# Mutational analysis of an antibody Fv modelled against Rpo4

The target was DNA-directed RNA polymerase subunit Rpo4, represented by the sequence: MENQDVTEKRLTLPQVKNVLEAIGEENLDQFQRRTLDYVKKFSKLDAKVAEELLEKLEKEFDLEEAEAVQVVNCMPETVDELRVFLASGRKIVETAKLEAIIALLDDSRVVK

The starting Fv, numbered sequentially along each chain, was: VH: EVQLVESGGGLVKPGGSLRLSCAASGFTFSHYKMHWVRQTPEKRLEWVATIKPLNDKTYFPDSVKGRFTISRDNAKNSLYLQMNSLRAEDTAVYYCAREAGNPSSNPLLSRGVWGQGTTVTVSS VL: DIVMTQTPLSLSVTPGQPASISCKSSQRLQSSRGNNLLNWYLQKPGQSPQLLIYYASRRASGVPDRFSGSGSGTDFTLKISRVEAEDVGVYYCMQDLEYPYTFGGGTKVEIK

This is the structural model for those sequences.
């Protein structure tokens, strides 16, 4: 069996939740159900909000796709937490940029 | 409440200069991309300039590139448009606009915000 | 430059009846993430423009649900399911996919 031609798409936790819910919980196998339980517990955003946030992070703040996905999945609350996700903490980023990103995330986590 | 108030419009002769200002309030100004958009007497909307939040990168259409400069003073919550070598076709109402925030989290910050506009007339 | 073409130029509608406005772009408006970066604005008499729809189909905060956007690629539509007196004004589509950002020529909506 050959699977080297399969290209995996990076999905945020809210996007995974949407895919699994669209299948229907009664149609999920045991692994898919455990995955749905995980993403329900740890997804911090609606999938629509997450996609809008990814667009802004990549386009306005020049984050790489992998970085943006990790940031959205974790929704860090502080500059120090955010810094960890940028090139595994090796990327030097101005504090003002990190503060602006945190503010964007804060906008997205306010419900109503 | 979120507000943008433009000022500095007026009558100017071709070849002249004018500086528009936009005073922002009710949000953290430095964190948002800002725009100038103009509306011609024919009621067409034309994008004029954009400035990014933090790196001061600026963008212009060819029609104003080299003649107009956009700048911001984040300490004063103010956006500026310096217009040089003005032409009759620059006659318009100039609006200051803030880039929209994320729409599902904070309704007050999620809307795109436009000021009321300031009128620039370029004629002999 | 991306050319945005709106039709019709004007529309006279009996109150309570539907209205439909077309916007066609000279290029596809999809971002690298797959979002259609097409916006709809309404400018009521004596006011500045206000955002109605972003990402082609998502309503901005506070916009009544009688407004809906649809389309993808190069063909986009704004629909008003039941036109009310307060909907009078000029409607503009706008792309913010790439610089220079460009607007459609506008569609004037009047009550008959």
């Amino acid at each position: 069996m050959e699977n080297q031609d399969v290209t995996e798409k990076r999905l945020t936790l809210p996007q995974v939740k949407n895919v699994l819910e669209a299948i229907g919980e009664e149609n999920l196998d045991q692994f898919q159900r455990r995955t749905l339980d995980y993403v329900k517990k740890f997804s911090k955003l609606d999938a629509k909000v997450a996609e809008e946030l990814l667009e802004k992070l990549e386009k306005e703040f020049d984050l790489e796709e992998a970085e943006a996905v990790q940031v959205v999945n974790c929704m860090p609350e502080t500059v120090d937490e955010l810094r960890v996700f940028l090139a595994s903490g090796r990327k030097i980023v101005e504090t003002a940029k990190l503060e602006a990103i945190i503010a964007l995330l804060d906008d997205s986590r306010v419900v109503k | 409440e979120v507000q943008l108030v433009e000022s500095g419009g007026g009558l100017v002769k071709p070849g002249g200069s004018l500086r528009l200002s936009c005073a922002a309030s009710g949000f953290t100004f430095s964190h948002y991309k800002m725009h100038w958009v103009r509306q011609t007497p024919e009621k067409r909307l034309e994008w004029v300039a954009t400035i990014k939040p933090l790196n001061d990168k600026t963008y212009f259409p060819d029609s104003v590139k080299g003649r107009f400069t956009i700048s911001r003073d984040n300490a004063k919550n103010s956006l500026y448009l310096q217009m040089n070598s003005l032409r009759a076709e620059d006659t318009a109402v100039y609006y200051c606009a803030r880039e929209a925030g994320n729409p599902s989290s904070n309704p007050l910050l999620s809307r795109g915000v436009w000021g009321q506009g300031t009128t620039v007339t370029v004629s002999s | 430059d991306i050319v945005m073409t709106q039709t019709p130029l004007s529309l006279s509608v009996t109150p309570g009846q539907p209205a439909s406005i077309s916007c066609k772009s000279s290029q596809r408006l999809q971002s690298s993430r797959g979002n259609n970066l097409l916006n709809w604005y309404l400018q009521k008499p004596g006011q500045s423009p206000q955002l109605l729809i972003y990402y082609a189909s998502r309503r901005a905060s506070g916009v009544p649900d009688r407004f809906s956007g649809s389309g993808s690629g190069t063909d986009f539509t704004l629909k008003i399911s039941r036109v009310e007196a307060e909907d009078v004004g000029v409607y503009y589509c706008m792309q913010d996919l790439e610089y220079p950002y460009t607007f459609g020529g506008g569609t004037k909506v009047e009550i008959k």

All structures were computed, and every statement about binding rests on a prediction of interface quality rather than a measurement.

1. The first candidate combined heavy-chain L109Y with light-chain Y55K, and predicted affinity fell relative to the starting design. Heavy-chain Leu109 had rested against target Asp107, and light-chain Tyr55 against target Glu52 and Glu55. The variant could not be placed reliably on the target, so its contacts offered no explanation. A lysine might have been expected to suit those glutamates, but its effect could not be separated from that of the bulkier heavy-chain residue. The starting design remained the incumbent.

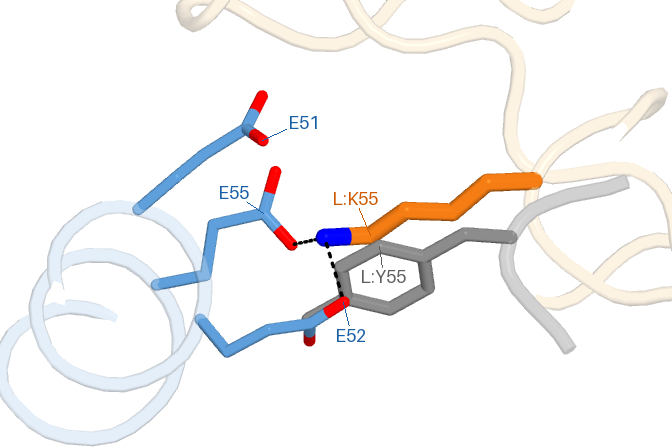
Light-chain Y55K is shown with target Glu51, Glu52 and Glu55, with the old side chain in gray, the new one in orange and the target residues in blue. The close-ups each come from a single predicted structure, whose polar contacts are dashed; the text goes by what most predictions agree on, which may be fewer bonds.

2. Light-chain R33D/Y54D caused a large fall in predicted affinity and was discarded. In CDR-L1, Arg33 had formed salt bridges with target Glu51 and Glu58 while lying along target Leu54 and Glu55. Light-chain Tyr54, a framework residue, had hydrogen-bonded to target Glu52. No dependable complex emerged for the variant, but both mutations put negative charge at positions that had faced an acidic helix, so repulsion probably compounded the loss of these interactions.

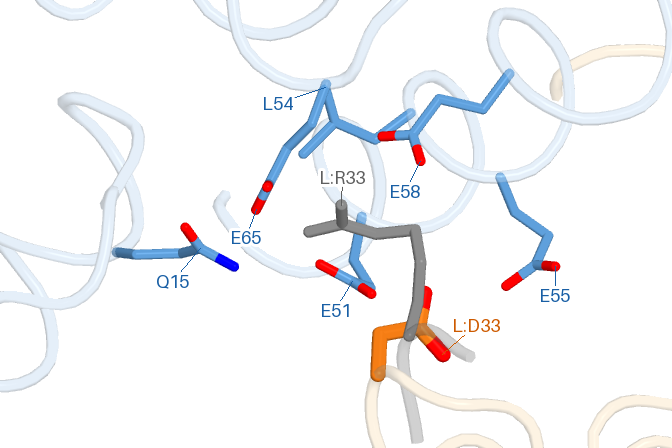
Light-chain R33D is superimposed on the earlier design's pose, with target Gln15, Glu51, Leu54, Glu55, Glu58 and Glu65.

3. With heavy-chain N106R, predicted affinity was essentially unchanged. The CDR-H3 asparagine had only grazed target Asp107 and Val110, whereas the arginine formed a salt bridge with Asp107. Elsewhere in the loop, heavy-chain Pro103 and Ser104 gained hydrogen bonds to target Ser108 and Asp107, respectively, while heavy-chain Ala100 and Asn102 lost theirs to target Lys56 and Ser108. The gains and losses appeared to cancel, and the incumbent was retained.

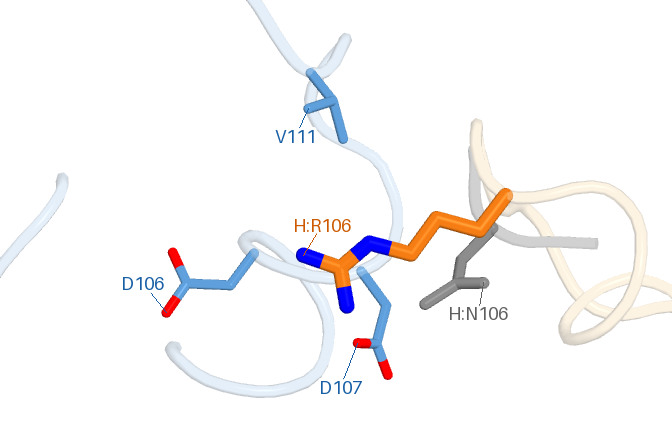
Heavy-chain N106R is shown with target Asp106, Asp107 and Val111.

4. Predicted affinity fell with heavy-chain E99R/S104F, and neither mutation was kept. Heavy-chain Glu99 had lain close to the similarly charged target Glu60, and heavy-chain Ser104 had made only marginal contact with target Val49. Reversing the charge and offering the valine an aromatic neighbour both looked chemically reasonable. The larger side chains may have been hard for CDR-H3 to accommodate, but without a trustworthy model of the complex the cause remained open.

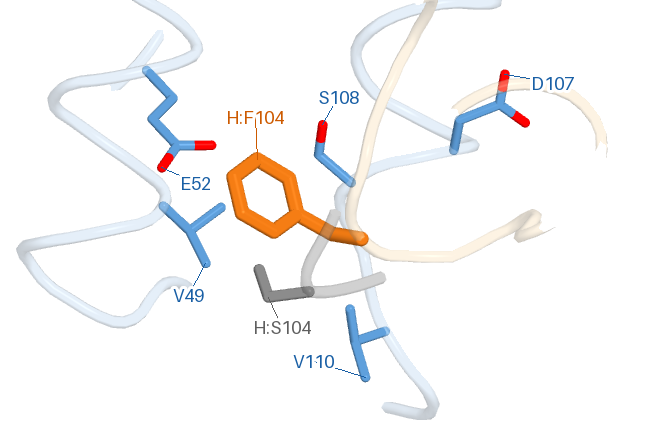
Heavy-chain S104F is shown with target Val49, Glu52, Asp107, Ser108 and Val110.

5. Heavy-chain K33S/N102P raised predicted affinity. In CDR-H1, the salt bridge from Lys33 to target Glu60 gave way to a hydrogen bond from serine. In CDR-H3, Asn102 had hydrogen-bonded to target Ser108 and the backbone of target Val49, whereas proline settled against target Leu53 and Leu104. Heavy-chain Pro103 also gained contact with target Val49, and light-chain Asp96 formed a salt bridge with target Lys59, although heavy-chain Ser105 no longer leaned on target Ser108. A nonpolar ring plausibly suited the leucines and stiffened the loop, but neither mutation was tested alone. Both were carried forward in the new incumbent.

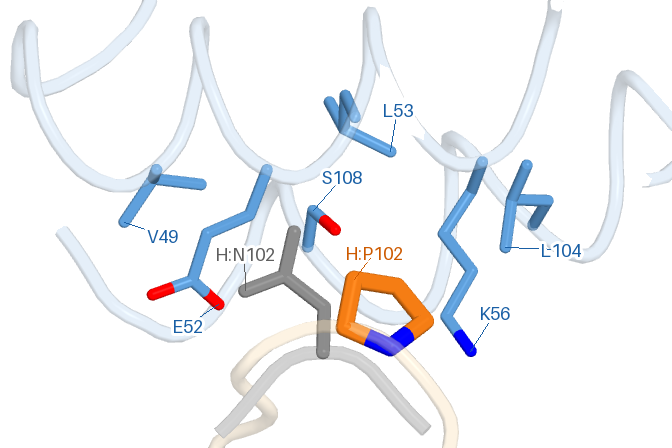
Heavy-chain N102P is shown with target Val49, Glu52, Leu53, Lys56, Leu104 and Ser108.

6. The next candidate carried heavy-chain L54V, and its predicted affinity rose. Valine at this CDR-H2 position touched the same target residues as leucine, Ala96 and Lys97. The new contacts lay elsewhere: heavy-chain Glu99 came against target Glu60, and light-chain Arg33 and Asn35 against target Glu51. The shorter side chain may have let the whole Fv sit more closely while preserving the local nonpolar contact. This candidate became the incumbent.

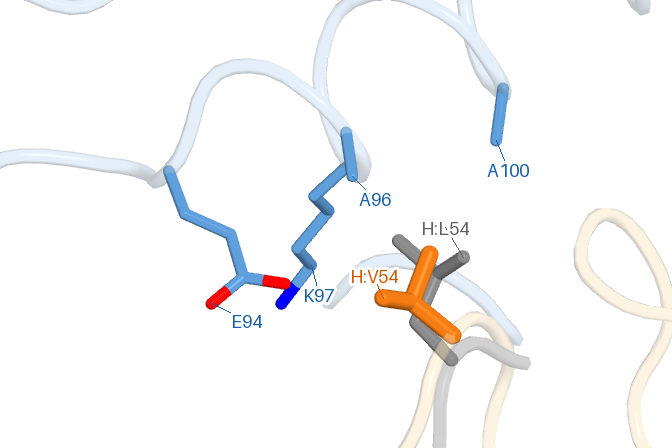
Heavy-chain L54V is shown with target Glu94, Ala96, Lys97 and Ala100.

7. Heavy-chain S33N lowered predicted affinity. Asparagine kept the hydrogen bond to target Glu60 and pressed more closely against that residue, while heavy-chain Glu99 lost its own close contact with it. A hydrogen bond gained between heavy-chain Tyr32 and target Asp107 did not compensate. The space beside the target glutamate seemed better suited to a small hydrogen-bond donor, and serine was retained.

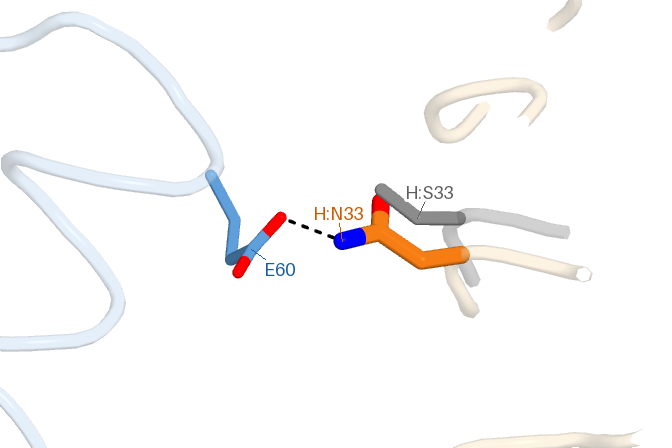
Heavy-chain S33N is shown with target Glu60.

8. On introducing heavy-chain P53N, predicted affinity fell. Both proline and asparagine lay against target Phe61, but the adjacent heavy-chain Val54 exchanged its contact with target Ala96 for one with Phe61. Proline probably held CDR-H2 in a useful shape, and its ring may also have been a better partner for phenylalanine than a polar amide was. The incumbent stood.

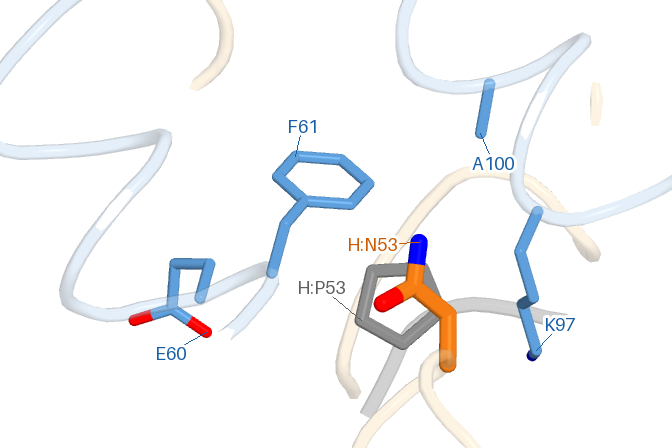
Heavy-chain P53N is shown with target Glu60, Phe61, Lys97 and Ala100.

9. Heavy-chain S33N was then paired with light-chain G34Q, and predicted affinity fell sharply. The asparagine again hydrogen-bonded to target Glu60. Light-chain Gly34 had brushed target Lys9, and glutamine found no lasting partner. Heavy-chain Tyr32 and Lys52 gained polar interactions with target Asp107 and Glu60, respectively, but heavy-chain Pro103 lost contact with target Val49, and light-chain Asp96 lost its salt bridge to target Lys59. Because the fall exceeded that for S33N alone, replacing the glycine probably added a cost, perhaps by straining CDR-L1. The pair was set aside.

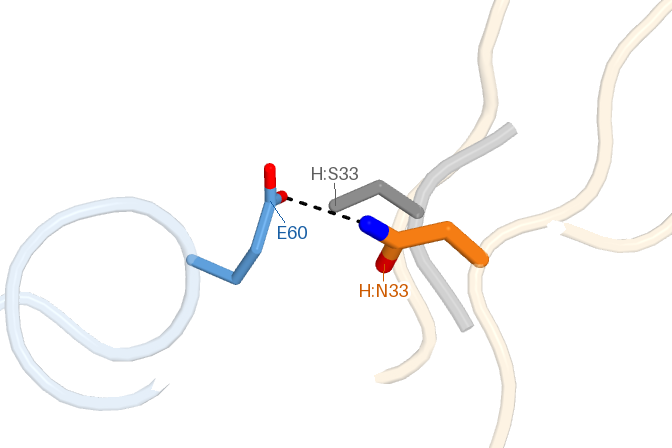
Heavy-chain S33N is drawn for this candidate beside target Glu60.

10. Heavy-chain K57V/E99K produced a steep fall in predicted affinity and was not adopted. In the incumbent, heavy-chain Lys57 formed a salt bridge with target Asp62, and heavy-chain Glu99 formed one with target Lys56 despite its proximity to target Glu60. The variant's placement was uncertain, but neither pairing could have survived these mutations. Together with candidate 4, this suggested that a nearby like charge was insufficient reason to reverse heavy-chain Glu99, although each reversal came with another mutation.

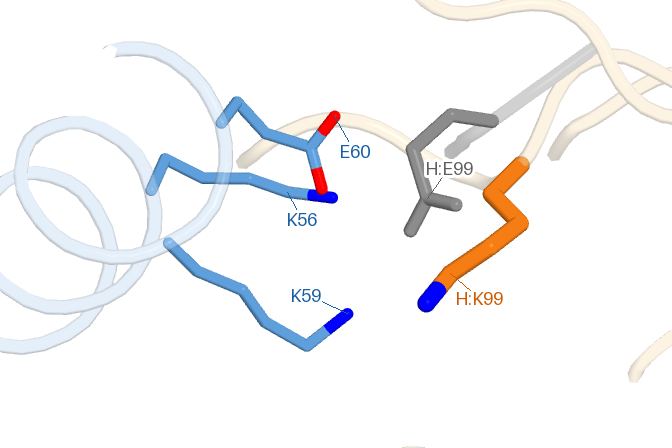
Heavy-chain E99K is superimposed on the earlier design's pose, with target Lys56, Lys59 and Glu60.

11. For heavy-chain H31W/G101Q, predicted affinity fell far below that of the incumbent. Tryptophan met target Ala100 and Ala103 as histidine had, and glutamine reached target Leu104, whereas glycine had only skirted target Lys56. Light-chain Asn35 lost its close fit against target Glu51. These modest changes did not explain so large a fall, although crowding or reduced backbone freedom in CDR-H3 might have contributed. Neither mutation was kept.

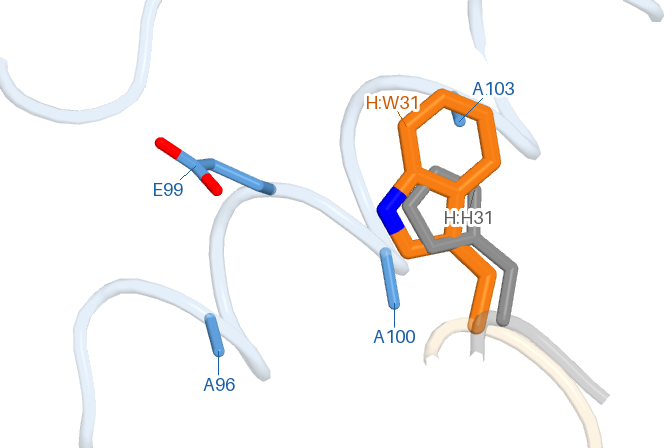
Heavy-chain H31W is shown with target Ala96, Glu99, Ala100 and Ala103.

12. Heavy-chain Y32N/S105M reduced predicted affinity. Heavy-chain Tyr32 had been in slight contact with target Asp107, and asparagine made no persistent contact. Heavy-chain Ser105 had rested against target Val110, whereas methionine merely brushed target Asp107 and Arg109. Heavy-chain Glu99 also lost its close contact with target Glu60. The edge of the interface appeared to have loosened, and the incumbent was unchanged.

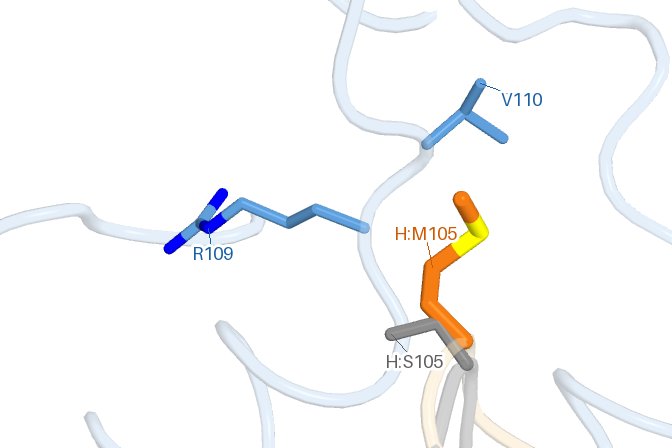
Heavy-chain S105M is shown with target Arg109 and Val110.

13. When heavy-chain A100R was combined with light-chain L37R, predicted affinity rose. Heavy-chain Arg100 preserved alanine's backbone hydrogen bond to target Lys56, lay along that lysine despite their like charges, and formed a salt bridge with target Glu52. Light-chain Leu37 had rested against target Glu55 and Lys59, and its replacement formed a salt bridge with Glu55. Heavy-chain Ser104 also engaged target Asp107, and light-chain Asn35 drew against target Glu55, while light-chain Asp96 lost its salt bridge to target Lys59. Both arginines plausibly complemented the acidic face of the helix, though their separate contributions were unknown. The pair passed into the new incumbent.

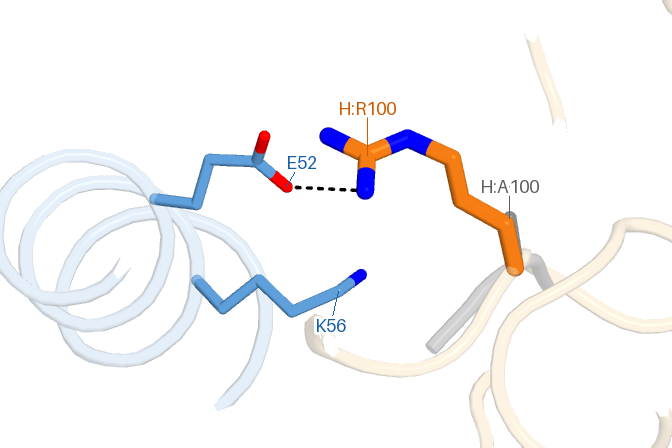
Heavy-chain A100R is shown with target Glu52 and Lys56.

14. Heavy-chain D56Q/R100N brought a large fall in predicted affinity and was rejected. Heavy-chain Asp56 had formed a salt bridge with target Lys97, albeit near target Asp62, and glutamine had no stable partner. Heavy-chain Asn100 kept only the backbone hydrogen bond to target Lys56, giving up the salt bridge to target Glu52. Contacts of heavy-chain Pro102 with target Leu53 and heavy-chain Ser104 with target Asp107 also loosened, and light-chain Arg58 lost its hydrogen bond to the backbone of target Lys48. Removing charge pairs from separate loops was the likely cause.

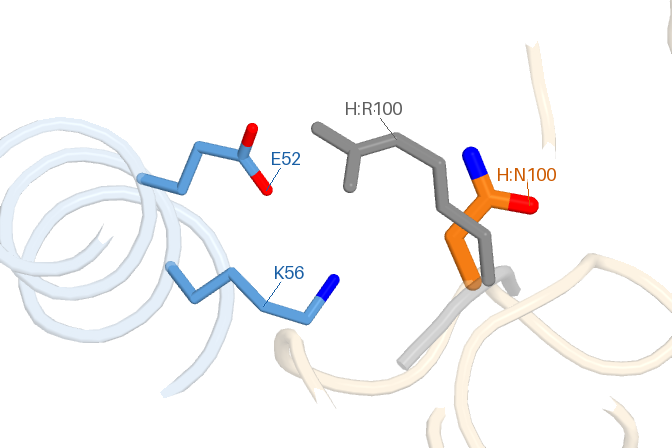
Heavy-chain R100N is shown with target Glu52 and Lys56.

15. Heavy-chain Y59D with light-chain Y55A left predicted affinity about level. Neither residue at heavy-chain position 59 engaged the target consistently. Light-chain Tyr55 had lain across target Glu52 and Glu55, whereas alanine scarcely reached Glu52. Heavy-chain Arg100 no longer lay along target Lys56, and light-chain Arg33 lost its salt bridge to target Glu51. The contacts did not explain why these losses were tolerated, but the light-chain Tyr55 ring appeared dispensable in this setting. The incumbent was kept.

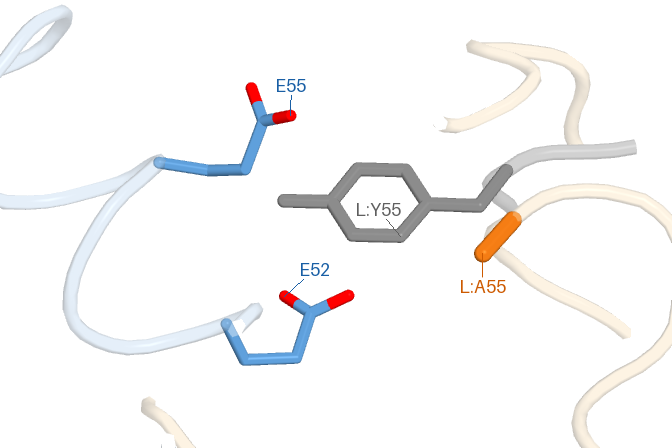
Light-chain Y55A is shown with target Glu52 and Glu55.

The best design overall was candidate 13, which carried heavy-chain K33S/L54V/A100R/N102P and light-chain L37R. Its predicted affinity was far above that of the starting design, and its interface was modelled with moderate confidence.

Its sequence was: VH: EVQLVESGGGLVKPGGSLRLSCAASGFTFSHYSMHWVRQTPEKRLEWVATIKPVNDKTYFPDSVKGRFTISRDNAKNSLYLQMNSLRAEDTAVYYCARERGPPSSNPLLSRGVWGQGTTVTVSS VL: DIVMTQTPLSLSVTPGQPASISCKSSQRLQSSRGNNRLNWYLQKPGQSPQLLIYYASRRASGVPDRFSGSGSGTDFTLKISRVEAEDVGVYYCMQDLEYPYTFGGGTKVEIK

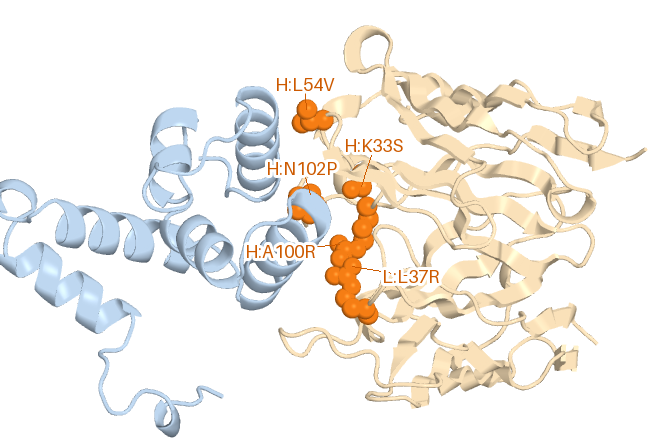
The whole final complex is shown with the target in pale blue, the binder in pale orange and the side chains that differ from the start as orange spheres.

Taken together, the predictions favored a binder that met the acidic helix bearing target Glu51, Glu52, Glu55 and Glu58 with positive charge and hydrogen-bond donors. Arginines at light-chain positions 33, 37 and 58 and heavy-chain position 100 supplied the charge, and light-chain Ser31, Asn35 and Tyr54 added hydrogen bonds. The nonpolar patches were best served by compact side chains: heavy-chain Pro102 against target Leu53 and Leu104, heavy-chain Pro53 against target Phe61, and valine rather than leucine at heavy-chain position 54, against target Ala96 and Lys97. Beside target Glu60, serine was preferred to asparagine at heavy-chain position 33.

The predictions disfavored aspartates facing the acidic helix, yet added positive charge did not help everywhere. They favored keeping heavy-chain Asp56 and Glu99, which could pair with target lysines. They also argued against replacing heavy-chain Gly101 or light-chain Gly34, and against added bulk at heavy-chain positions 31, 104, 105 and 109. These cautions came from paired mutations, so they were less certain for any one position than the preferences isolated at heavy-chain positions 33, 53 and 54.